Scientist: An aspartate in one of the target's loops is ringed by basic side chains from our antibody Fv. The target is a rhodanese-related sulfurtransferase from Pseudomonadota.

Target sequence: MSLKTLQEIVAETKQSLHCLTPQAASEALEGNSDALVIDVREPGEVADKRPRGTINIPRGVLEMKITDYTMDPDQPIYLHCATGGRAALAAASLEHMGFNSVSIIDCSCDDLITQIGAA

Starting antibody: VH: QVQLVQSGAEVKKPGSSVKVSCKTSGGSFTKYDINWVRQAPGQGPEWMGRVNPKKDKTNYAQKFQGRITITADKSTSTAYMELSSLTSEDTAIYYCARGGLNPIFPPEVYWGQGTLVTVSS VL: QSVLTQPPSASGTPGQRVTISCSGSSSILGINFVNWYQHLPGTAPKLLMSSNDDRASGVPARFSGSKSGTSASLAISGLRSEDEADYYCASANYKLKGWVFGGGTKLTVL

Predicted complex (target, then binder):
């Protein structure tokens, strides 16, 4: 049997996810004060540039650390990364844990920064 | 321009209740949370609770649970905070404020002018 | 007892740099943003810094913030007499869905 490509796995995973453009995410986030906006990039990437209002939890430790923020299955969670791939895999994992309100912001980090500003 | 205008100062007896209003103008009322914060003489600010007018969802600080009620009236763009079983320790300036848990969505925090509530026997 | 701990006072002379510290638990400051407010008696708190180090609109560049682990700092360089005020750190508790505040630091400009 052959390996699936990263692109194939990400595409399959997104089929069951709530995917937003940066514009749609900005509209949904405005006034949604409870929302956690999570940047799943590595700390070195975040040090270079960071969208405003995001909490960095690297993809590799997300499941271990998310319960430090919330145990509420209905907590609104928005995930982003550099291009959307890590965010999609992270979203699937959080949904498997039982989170019911998970979205990805499916764009480049630069597009997100253009929409909501840099820190 | 967003403005939050609160009801006037009140003098209350111990054991009674107070209901402070906070009318918003110059922006969307239902989209944003309204928080209530008080500051007693010589003390720092103390968060009491909040309401999301669209979802009609509230969260209260544990200290006030059981004697605080926060409501929103969408038709008048007005939030209310009612505090019951008052004691002299409830003497404070009560503020309403529009702002969220995440300090970026949006980053602005708009405050009402404050309402002095004095509880004396 | 405040959720966030600040020294009750700080002082400096004009032109100097002062820092005001804020500490809290790993469950609050270890994982959440810190905001800073300037507070003059009889007025609402004025937001100085959001998201640890993001200066609010209209706040002079001589105000700066930082956060490391469970500690945060507000620094005021080029201290001026009008900086004499109370300063509060604040954060969010996502589990309780609410704001938390420090007890405050009274800054005296000598």
């Amino acid at each position: 049997m052959s390996l699936k490509t990263l692109q194939e796995i990400v595409a399959e995973t997104k089929q069951s996810l709530h995917c937003l453009t940066p514009q749609a995410a900005s509209e949904a986030l405005e006034g949604n004060s409870d929302a956690l906006v999570i940047d799943v990039r590595e700390p070195g990437e975040v040090a270079d540039k960071r969208p405003r209002g995001t909490i960095n939890i690297p993809r590799g430790v997300l499941e271990m650390k998310i319960t430090d923020y919330t145990m509420d299955p209905d907590q609104p969670i928005y995930l982003h990364c550099a291009t959307g791939g890590r965010a999609a895999l992270a979203a699937a994992s959080l949904e498997h844990m039982g989170f019911n309100s998970v979205s990805i912001i499916d764009c480049s980090c630069d597009d997100l920064i253009t929409q909501i500003g840099a820190a | 321009q967003v403005q939050l205008v609160q009801s006037g100062a009140e003098v209350k007896k111990p054991g009674s209740s107070v209901k402070v209003s906070c009318k918003t103008s110059g922006g969307s009322f239902t989209k944003y949370d309204i928080n209530w914060v008080r500051q007693a003489p010589g003390q720092g600010p103390e968060w009491m609770g909040r309401v999301n007018p669209k979802k009609d969802k509230t969260n209260y600080a544990q200290k006030f649970q059981g004697r605080i009620t926060i409501t929103a009236d969408k038709s008048t763009s007005t939030a209310y905070m009612e505090l019951s079983s008052l004691t002299s320790e409830d003497t404070a300036i009560y503020y309403c404020a529009r702002g969220g848990l995440n300090p970026i969505f949006p980053p602005e925090v708009y405050w009402g002018q404050g309402t002095l509530v004095t509880v004396s026997s | 007892q405040s959720v966030l701990t600040q020294p009750p006072s700080a002082s400096g002379t004009p032109g100097q740099r002062v820092t005001i510290s804020c500490s809290g638990s790993s469950s609050i400051l270890g994982i959440n943003f810190v905001n800073w407010y300037q507070h003059l008696p009889g007025t609402a708190p004025k937001l100085l810094m959001s998201s640890n180090d993001d200066r609010a609109s209209g706040v002079p560049a001589r105000f700066s913030g930082s956060k490391s682990g469970t500690s945060a700092s507000l620094a005021i360089s080029g201290l001026r007499s009008e900086d004499e005020a109370d300063y509060y750190c604040a954060s969010a508790n996502y589990k309780l869905k609410g704001w938390v505040f420090g007890g405050g630091t009274k800054l005296t400009v000598l």

Colleague: That is Asp34. Target residues take no prefix, H: and L: mark the heavy and light chains, and numbering is sequential along each. Structures and binding changes alike are computed, not measured. Each trial is compared with the baseline, the best design so far.

Scientist: L:Tyr94, in CDR-L3, rests against Leu36, Ile55 and Tyr69. What's L:Y94E likely to do to binding?

Colleague: Likely diminish it greatly. The variant has no reliable predicted placement, probably because a charged carboxylate suits that hydrophobic patch poorly.

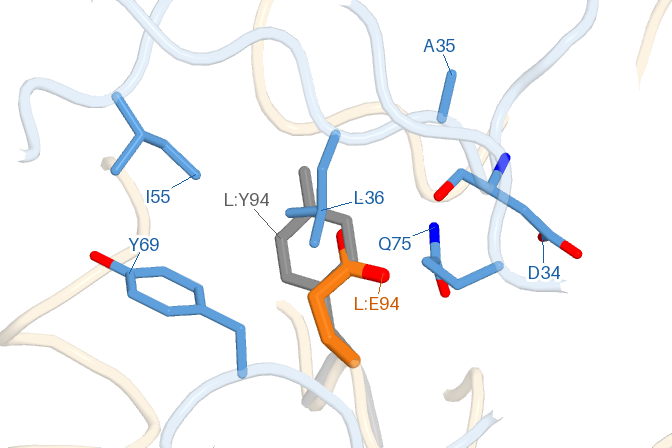
L:Y94E laid onto the starting pose near Leu36, Ile55 and Tyr69, with the old side chain gray, the new one orange and target residues blue. In every panel, a dashed line is a polar contact in that particular model; the text follows the consensus of the predictions, so the two can differ.

Scientist: H:Asn102 bonds backbone to backbone with Ser33, while L:Ile31 lies against Asp68 and Tyr69. Do H:N102H and L:I31W make this a better binder?

Colleague: No, a worse one, as predicted. The pose shifts, with histidine bonding to Asn32's backbone and tryptophan's backbone to Arg50. Added bulk may displace the original contacts, but either substitution could be responsible.

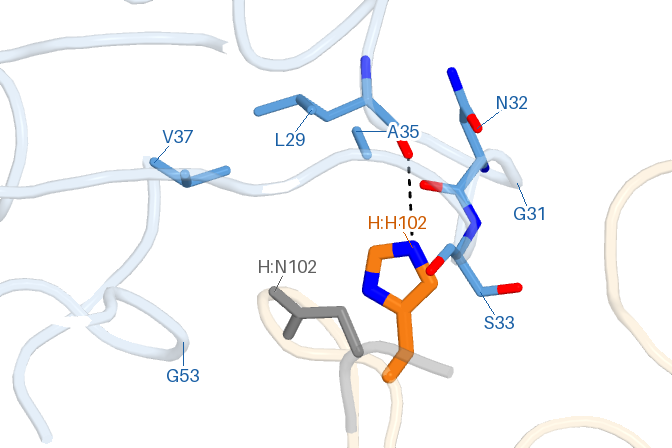
H:N102H near Asn32, Ser33 and Ala35.

Scientist: L:Phe33 covers Gly53, Thr54 and Ile55. Would you keep the L:F33Y variant or drop it?

Colleague: Either way; predicted binding doesn't shift, so the baseline stands. Tyrosine hydrogen-bonds to Thr54's backbone but loses Ile55, perhaps an even trade.

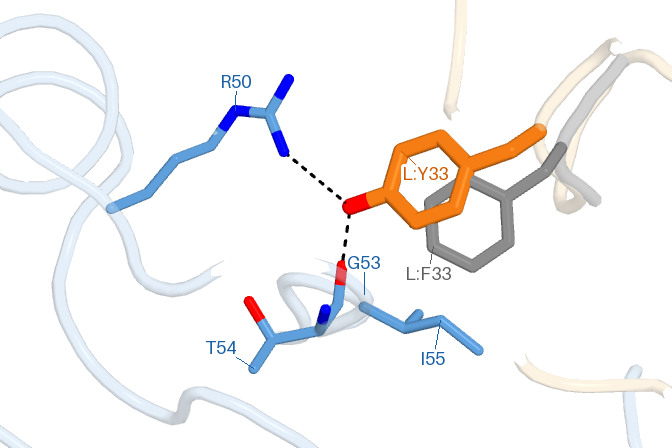
L:F33Y beside Gly53, Thr54 and Ile55.

Scientist: H:Gly100 only grazes Ser33. What is H:G100Q likely to do, together with L:F33L at that same phenylalanine?

Colleague: Likely nothing. Glutamine leans on Ser33, and leucine keeps Gly53 and Ile55. Both seem tolerated, though their effects could cancel.

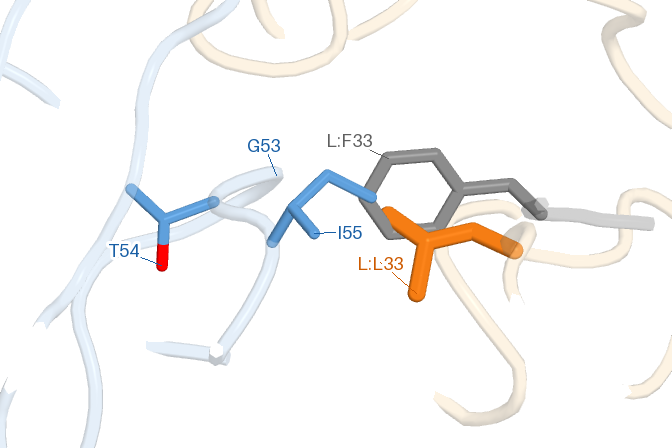
L:F33L beside Gly53, Thr54 and Ile55.

Scientist: H:Pro106, in CDR-H3, just brushes Glu30 and Gly31. Does H:P106L make a better binder?

Colleague: Yes, in the prediction, and it becomes the baseline. Leucine makes no lasting target contact, but H:Lys31, H:Asn52 and H:Lys54 gain hydrogen bonds to Gly31, Ser33 and Glu30, while H:Tyr32 loses its bond to Glu30. Removing proline's constraint may let the heavy chain resettle.

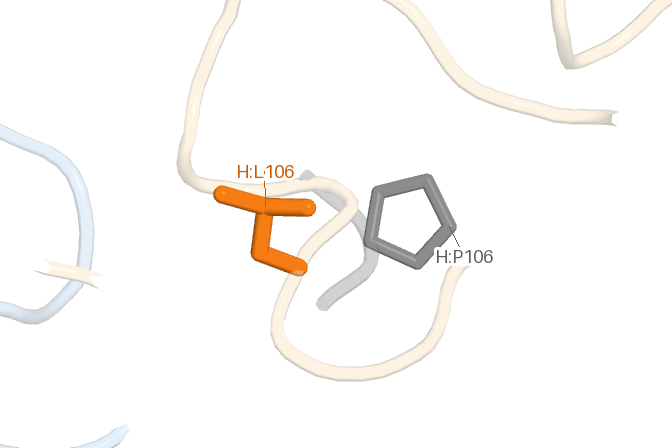
H:P106L with the old binder laid onto the new pose and no target residue close enough to draw.

Scientist: H:Thr30, in CDR-H1, skims Gly31. Keep or drop H:T30L?

Colleague: Either way; computed binding holds level, and threonine stays. Leucine also only skims Gly31, so the position seems peripheral.

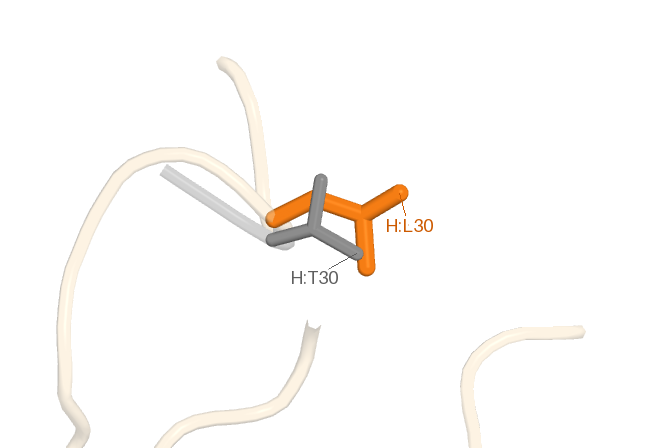
H:T30L, with no target residue close enough to draw.

Scientist: L:Ile31 touches Asp68 and Tyr69, and L:Tyr94 touches Leu36, Ile55 and Tyr69. What are L:I31L and L:Y94W likely to do?

Colleague: Likely enhance binding, and both enter the baseline. Leucine repeats isoleucine's contacts. Tryptophan keeps tyrosine's and adds Asp34 and Ala35, while H:Lys55 gains a salt bridge to Asp34. The larger ring may cover the patch better, though this trial cannot divide the credit.

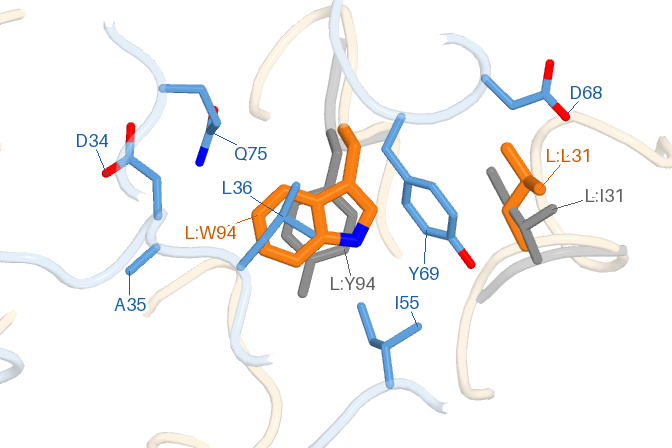
L:Y94W and L:I31L around Leu36, Ile55, Asp68 and Tyr69.

Scientist: H:Leu106 has no stable partner on the target. Does reverting it with H:L106P make a better binder?

Colleague: No, a worse one by prediction. Proline has no partner either, but H:Lys54 loses Glu30 and Gly31, and H:Lys55 loses Asp34. That suggests an indirect effect through loop shape.

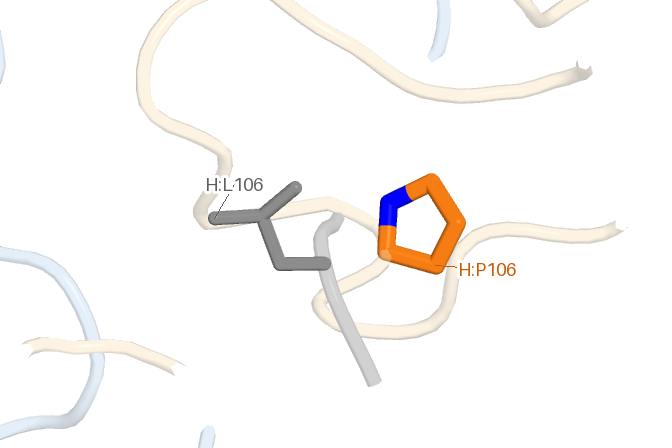
H:L106P with the old binder laid onto the new pose and no target residue within drawing range.

Scientist: L:Leu31 sits against Asp68 and Tyr69, its backbone bonding to the latter. Keep or drop the reversion L:L31I?

Colleague: Either way; predicted binding is unchanged, and leucine stays. The contacts are the same, which points to L:Trp94 as the source of the pair's gain.

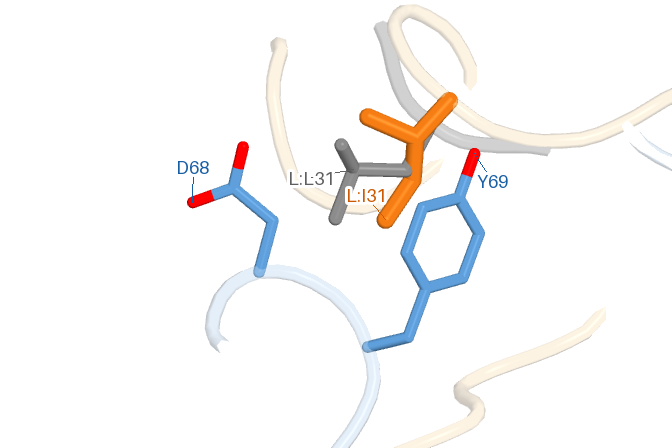
L:L31I beside Asp68 and Tyr69.

Scientist: H:Gly99, in CDR-H3, has only a glancing contact with Ser33. What's H:G99P likely to do?

Colleague: Likely diminish binding sharply. Proline finds no steady partner, the pose moves, and H:Leu101 loses its backbone bond to Ser33. The rigid ring probably forbids a conformation that glycine allows.

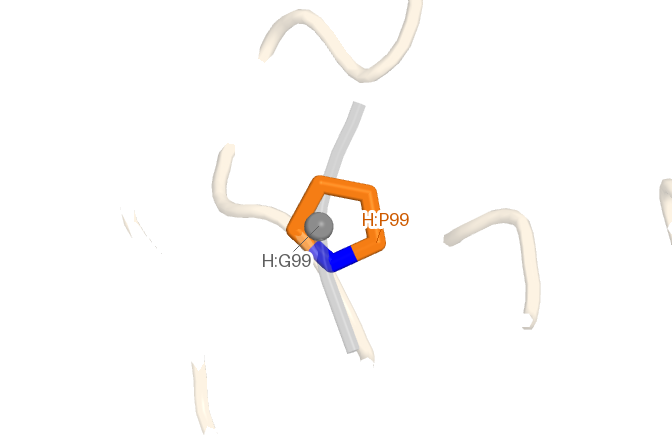
H:G99P with the old binder laid onto the new pose and no target residue near enough to show.

Scientist: L:Lys97 forms a salt bridge with Asp34 and a hydrogen bond with Gln75. Does L:K97F make a better binder?

Colleague: No, it's predicted to be worse. Phenylalanine still touches Asp34 but makes neither polar interaction, so lysine's charged tip appears to matter.

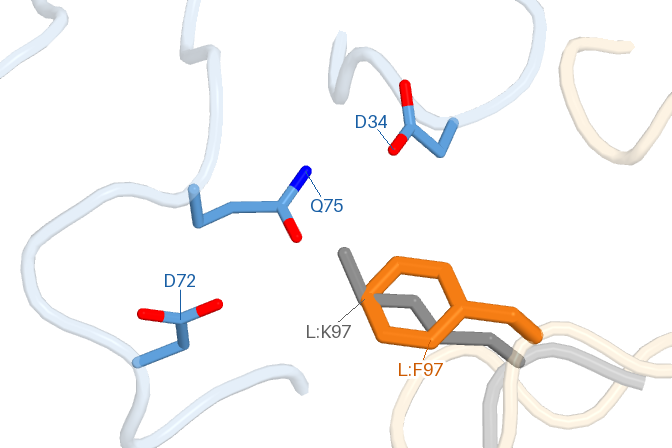
L:K97F near Asp34, Asp72 and Gln75.

Scientist: In CDR-H2, H:Asn52 bonds to Gly31's backbone, and H:Lys55 engages Asn32 and Asp34. Keep or drop H:N52R with H:K55L?

Colleague: Drop the pair; predicted binding suffers. Arginine takes up a salt bridge to Asp34, but leucine contacts nothing consistently, and neighbouring bonds to Glu30 and Gly31 vanish. Relocating the charge apparently cannot replace that network, though neither substitution is isolated.

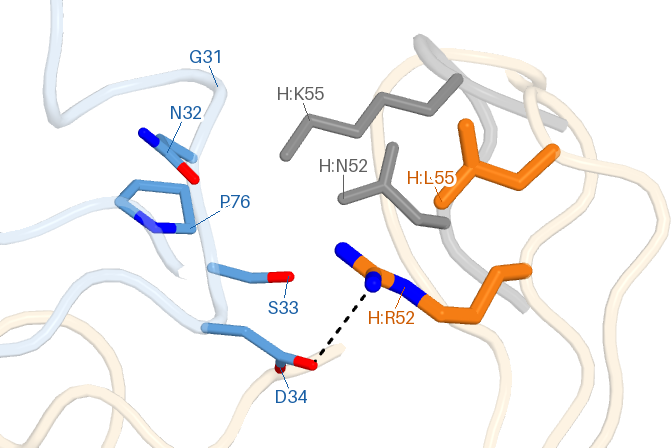
H:N52R and H:K55L near Gly31, Asn32 and Asp34.

Scientist: L:Phe33 now lies against Arg50 and Thr54. What's L:F33S likely to do?

Colleague: Likely nothing, so phenylalanine stays. Serine loses those contacts at no apparent cost. Taken with tyrosine and leucine, that suggests this side chain contributes little.

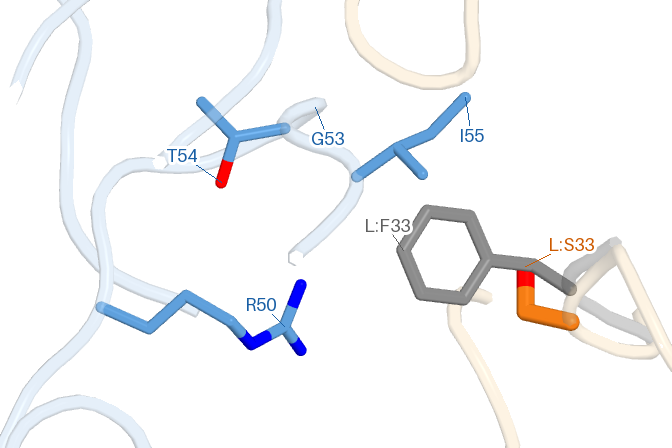
L:F33S near Arg50, Gly53 and Thr54.

Scientist: H:Gly100 still only grazes Ser33. Does H:G100S make a better binder?

Colleague: Yes, it's predicted to, and it joins the baseline. Serine hydrogen-bonds to Ser33's backbone, and H:Ile104 gains contact with Val37 and Gly53. A short polar side chain may suit a spot where glutamine merely touched.

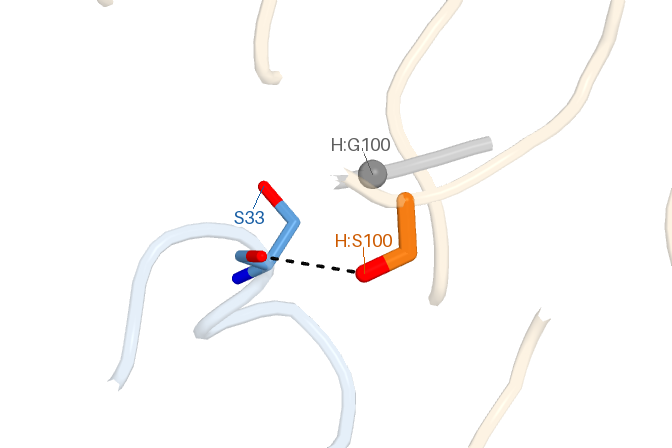
H:G100S beside Ser33.

Scientist: H:Ser100 holds Ser33's backbone, and L:Lys97 holds Asp34 and Gln75. Keep or drop H:S100D with L:K97W?

Colleague: Drop them; predicted binding suffers badly. The pose shifts, aspartate pairs with Arg52, and tryptophan lies against Asp34 and Leu36. H:Arg50 loses its bridge to Asp34, and H:Asn102 its backbone bond to Ser33. Adding an acid while removing a base probably disfavors this acidic loop, but the blame cannot be apportioned.

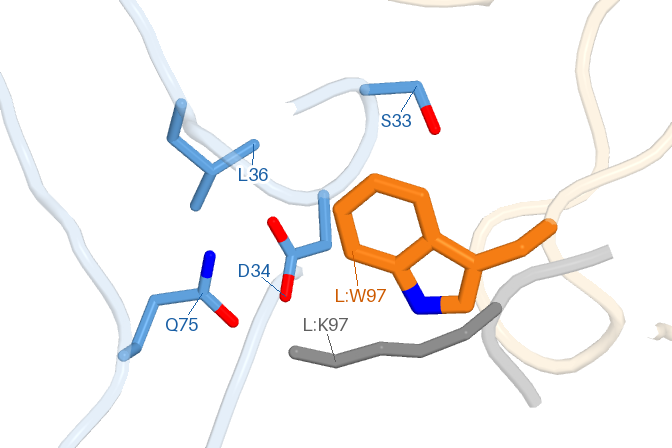
L:K97W near Asp34, Leu36 and Gln75.

Scientist: H:Leu106 remains without a firm target contact. With H:Ser100 in place, what's H:L106P likely to do?

Colleague: Likely diminish binding. Proline brushes Arg52, and H:Ser100 loses its bond to Ser33. Again, proline seems to act through the shape of the loop.

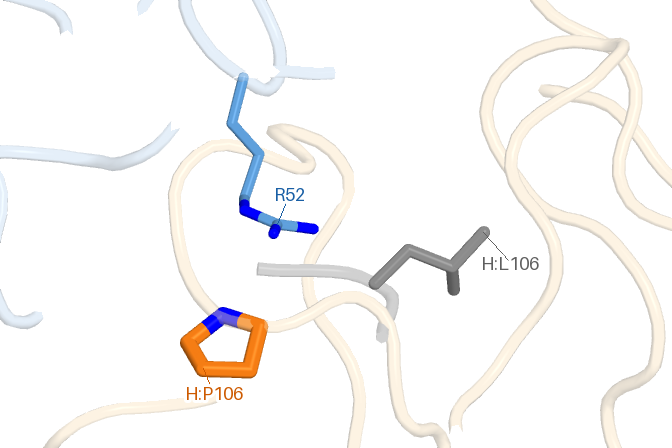
H:L106P near Arg52, with the old binder laid onto the new pose.

Scientist: Which design comes out best overall?

Colleague: The one carrying H:G100S, H:P106L, L:I31L and L:Y94W. Its interface is confidently modelled, and its predicted binding is far better than at the start.

Final antibody: VH: QVQLVQSGAEVKKPGSSVKVSCKTSGGSFTKYDINWVRQAPGQGPEWMGRVNPKKDKTNYAQKFQGRITITADKSTSTAYMELSSLTSEDTAIYYCARGSLNPIFLPEVYWGQGTLVTVSS VL: QSVLTQPPSASGTPGQRVTISCSGSSSILGLNFVNWYQHLPGTAPKLLMSSNDDRASGVPARFSGSKSGTSASLAISGLRSEDEADYYCASANWKLKGWVFGGGTKLTVL

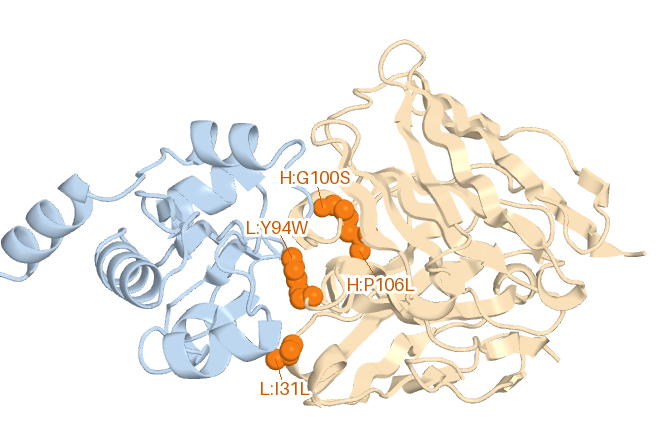
The final complex, with the target pale blue, the binder pale orange and side chains that differ from the start as orange spheres.

Scientist: So what does this target want from a binder?

Colleague: The predictions favor hydrogen bonds along the loop from Glu30 to Ala35, with positive charge around Asp34. H:Arg50, H:Lys55, H:Lys57 and L:Lys97 supply that charge, although only L:Lys97 is varied alone. Ser33 is best met by a small serine at H:100 and the backbones of H:Leu101 and H:Asn102. The patch of Leu36, Ile55 and Tyr69 favors a large aromatic at L:94, with tryptophan the best tried, and leucine or isoleucine serves at L:31. There is room to vary L:33 and H:30.

The predictions argue against proline at H:99 or H:106, an acid at L:94 and aromatics replacing L:Lys97. Even residues with almost no target contact deserve care, since they appear to position the loops that make the bonds.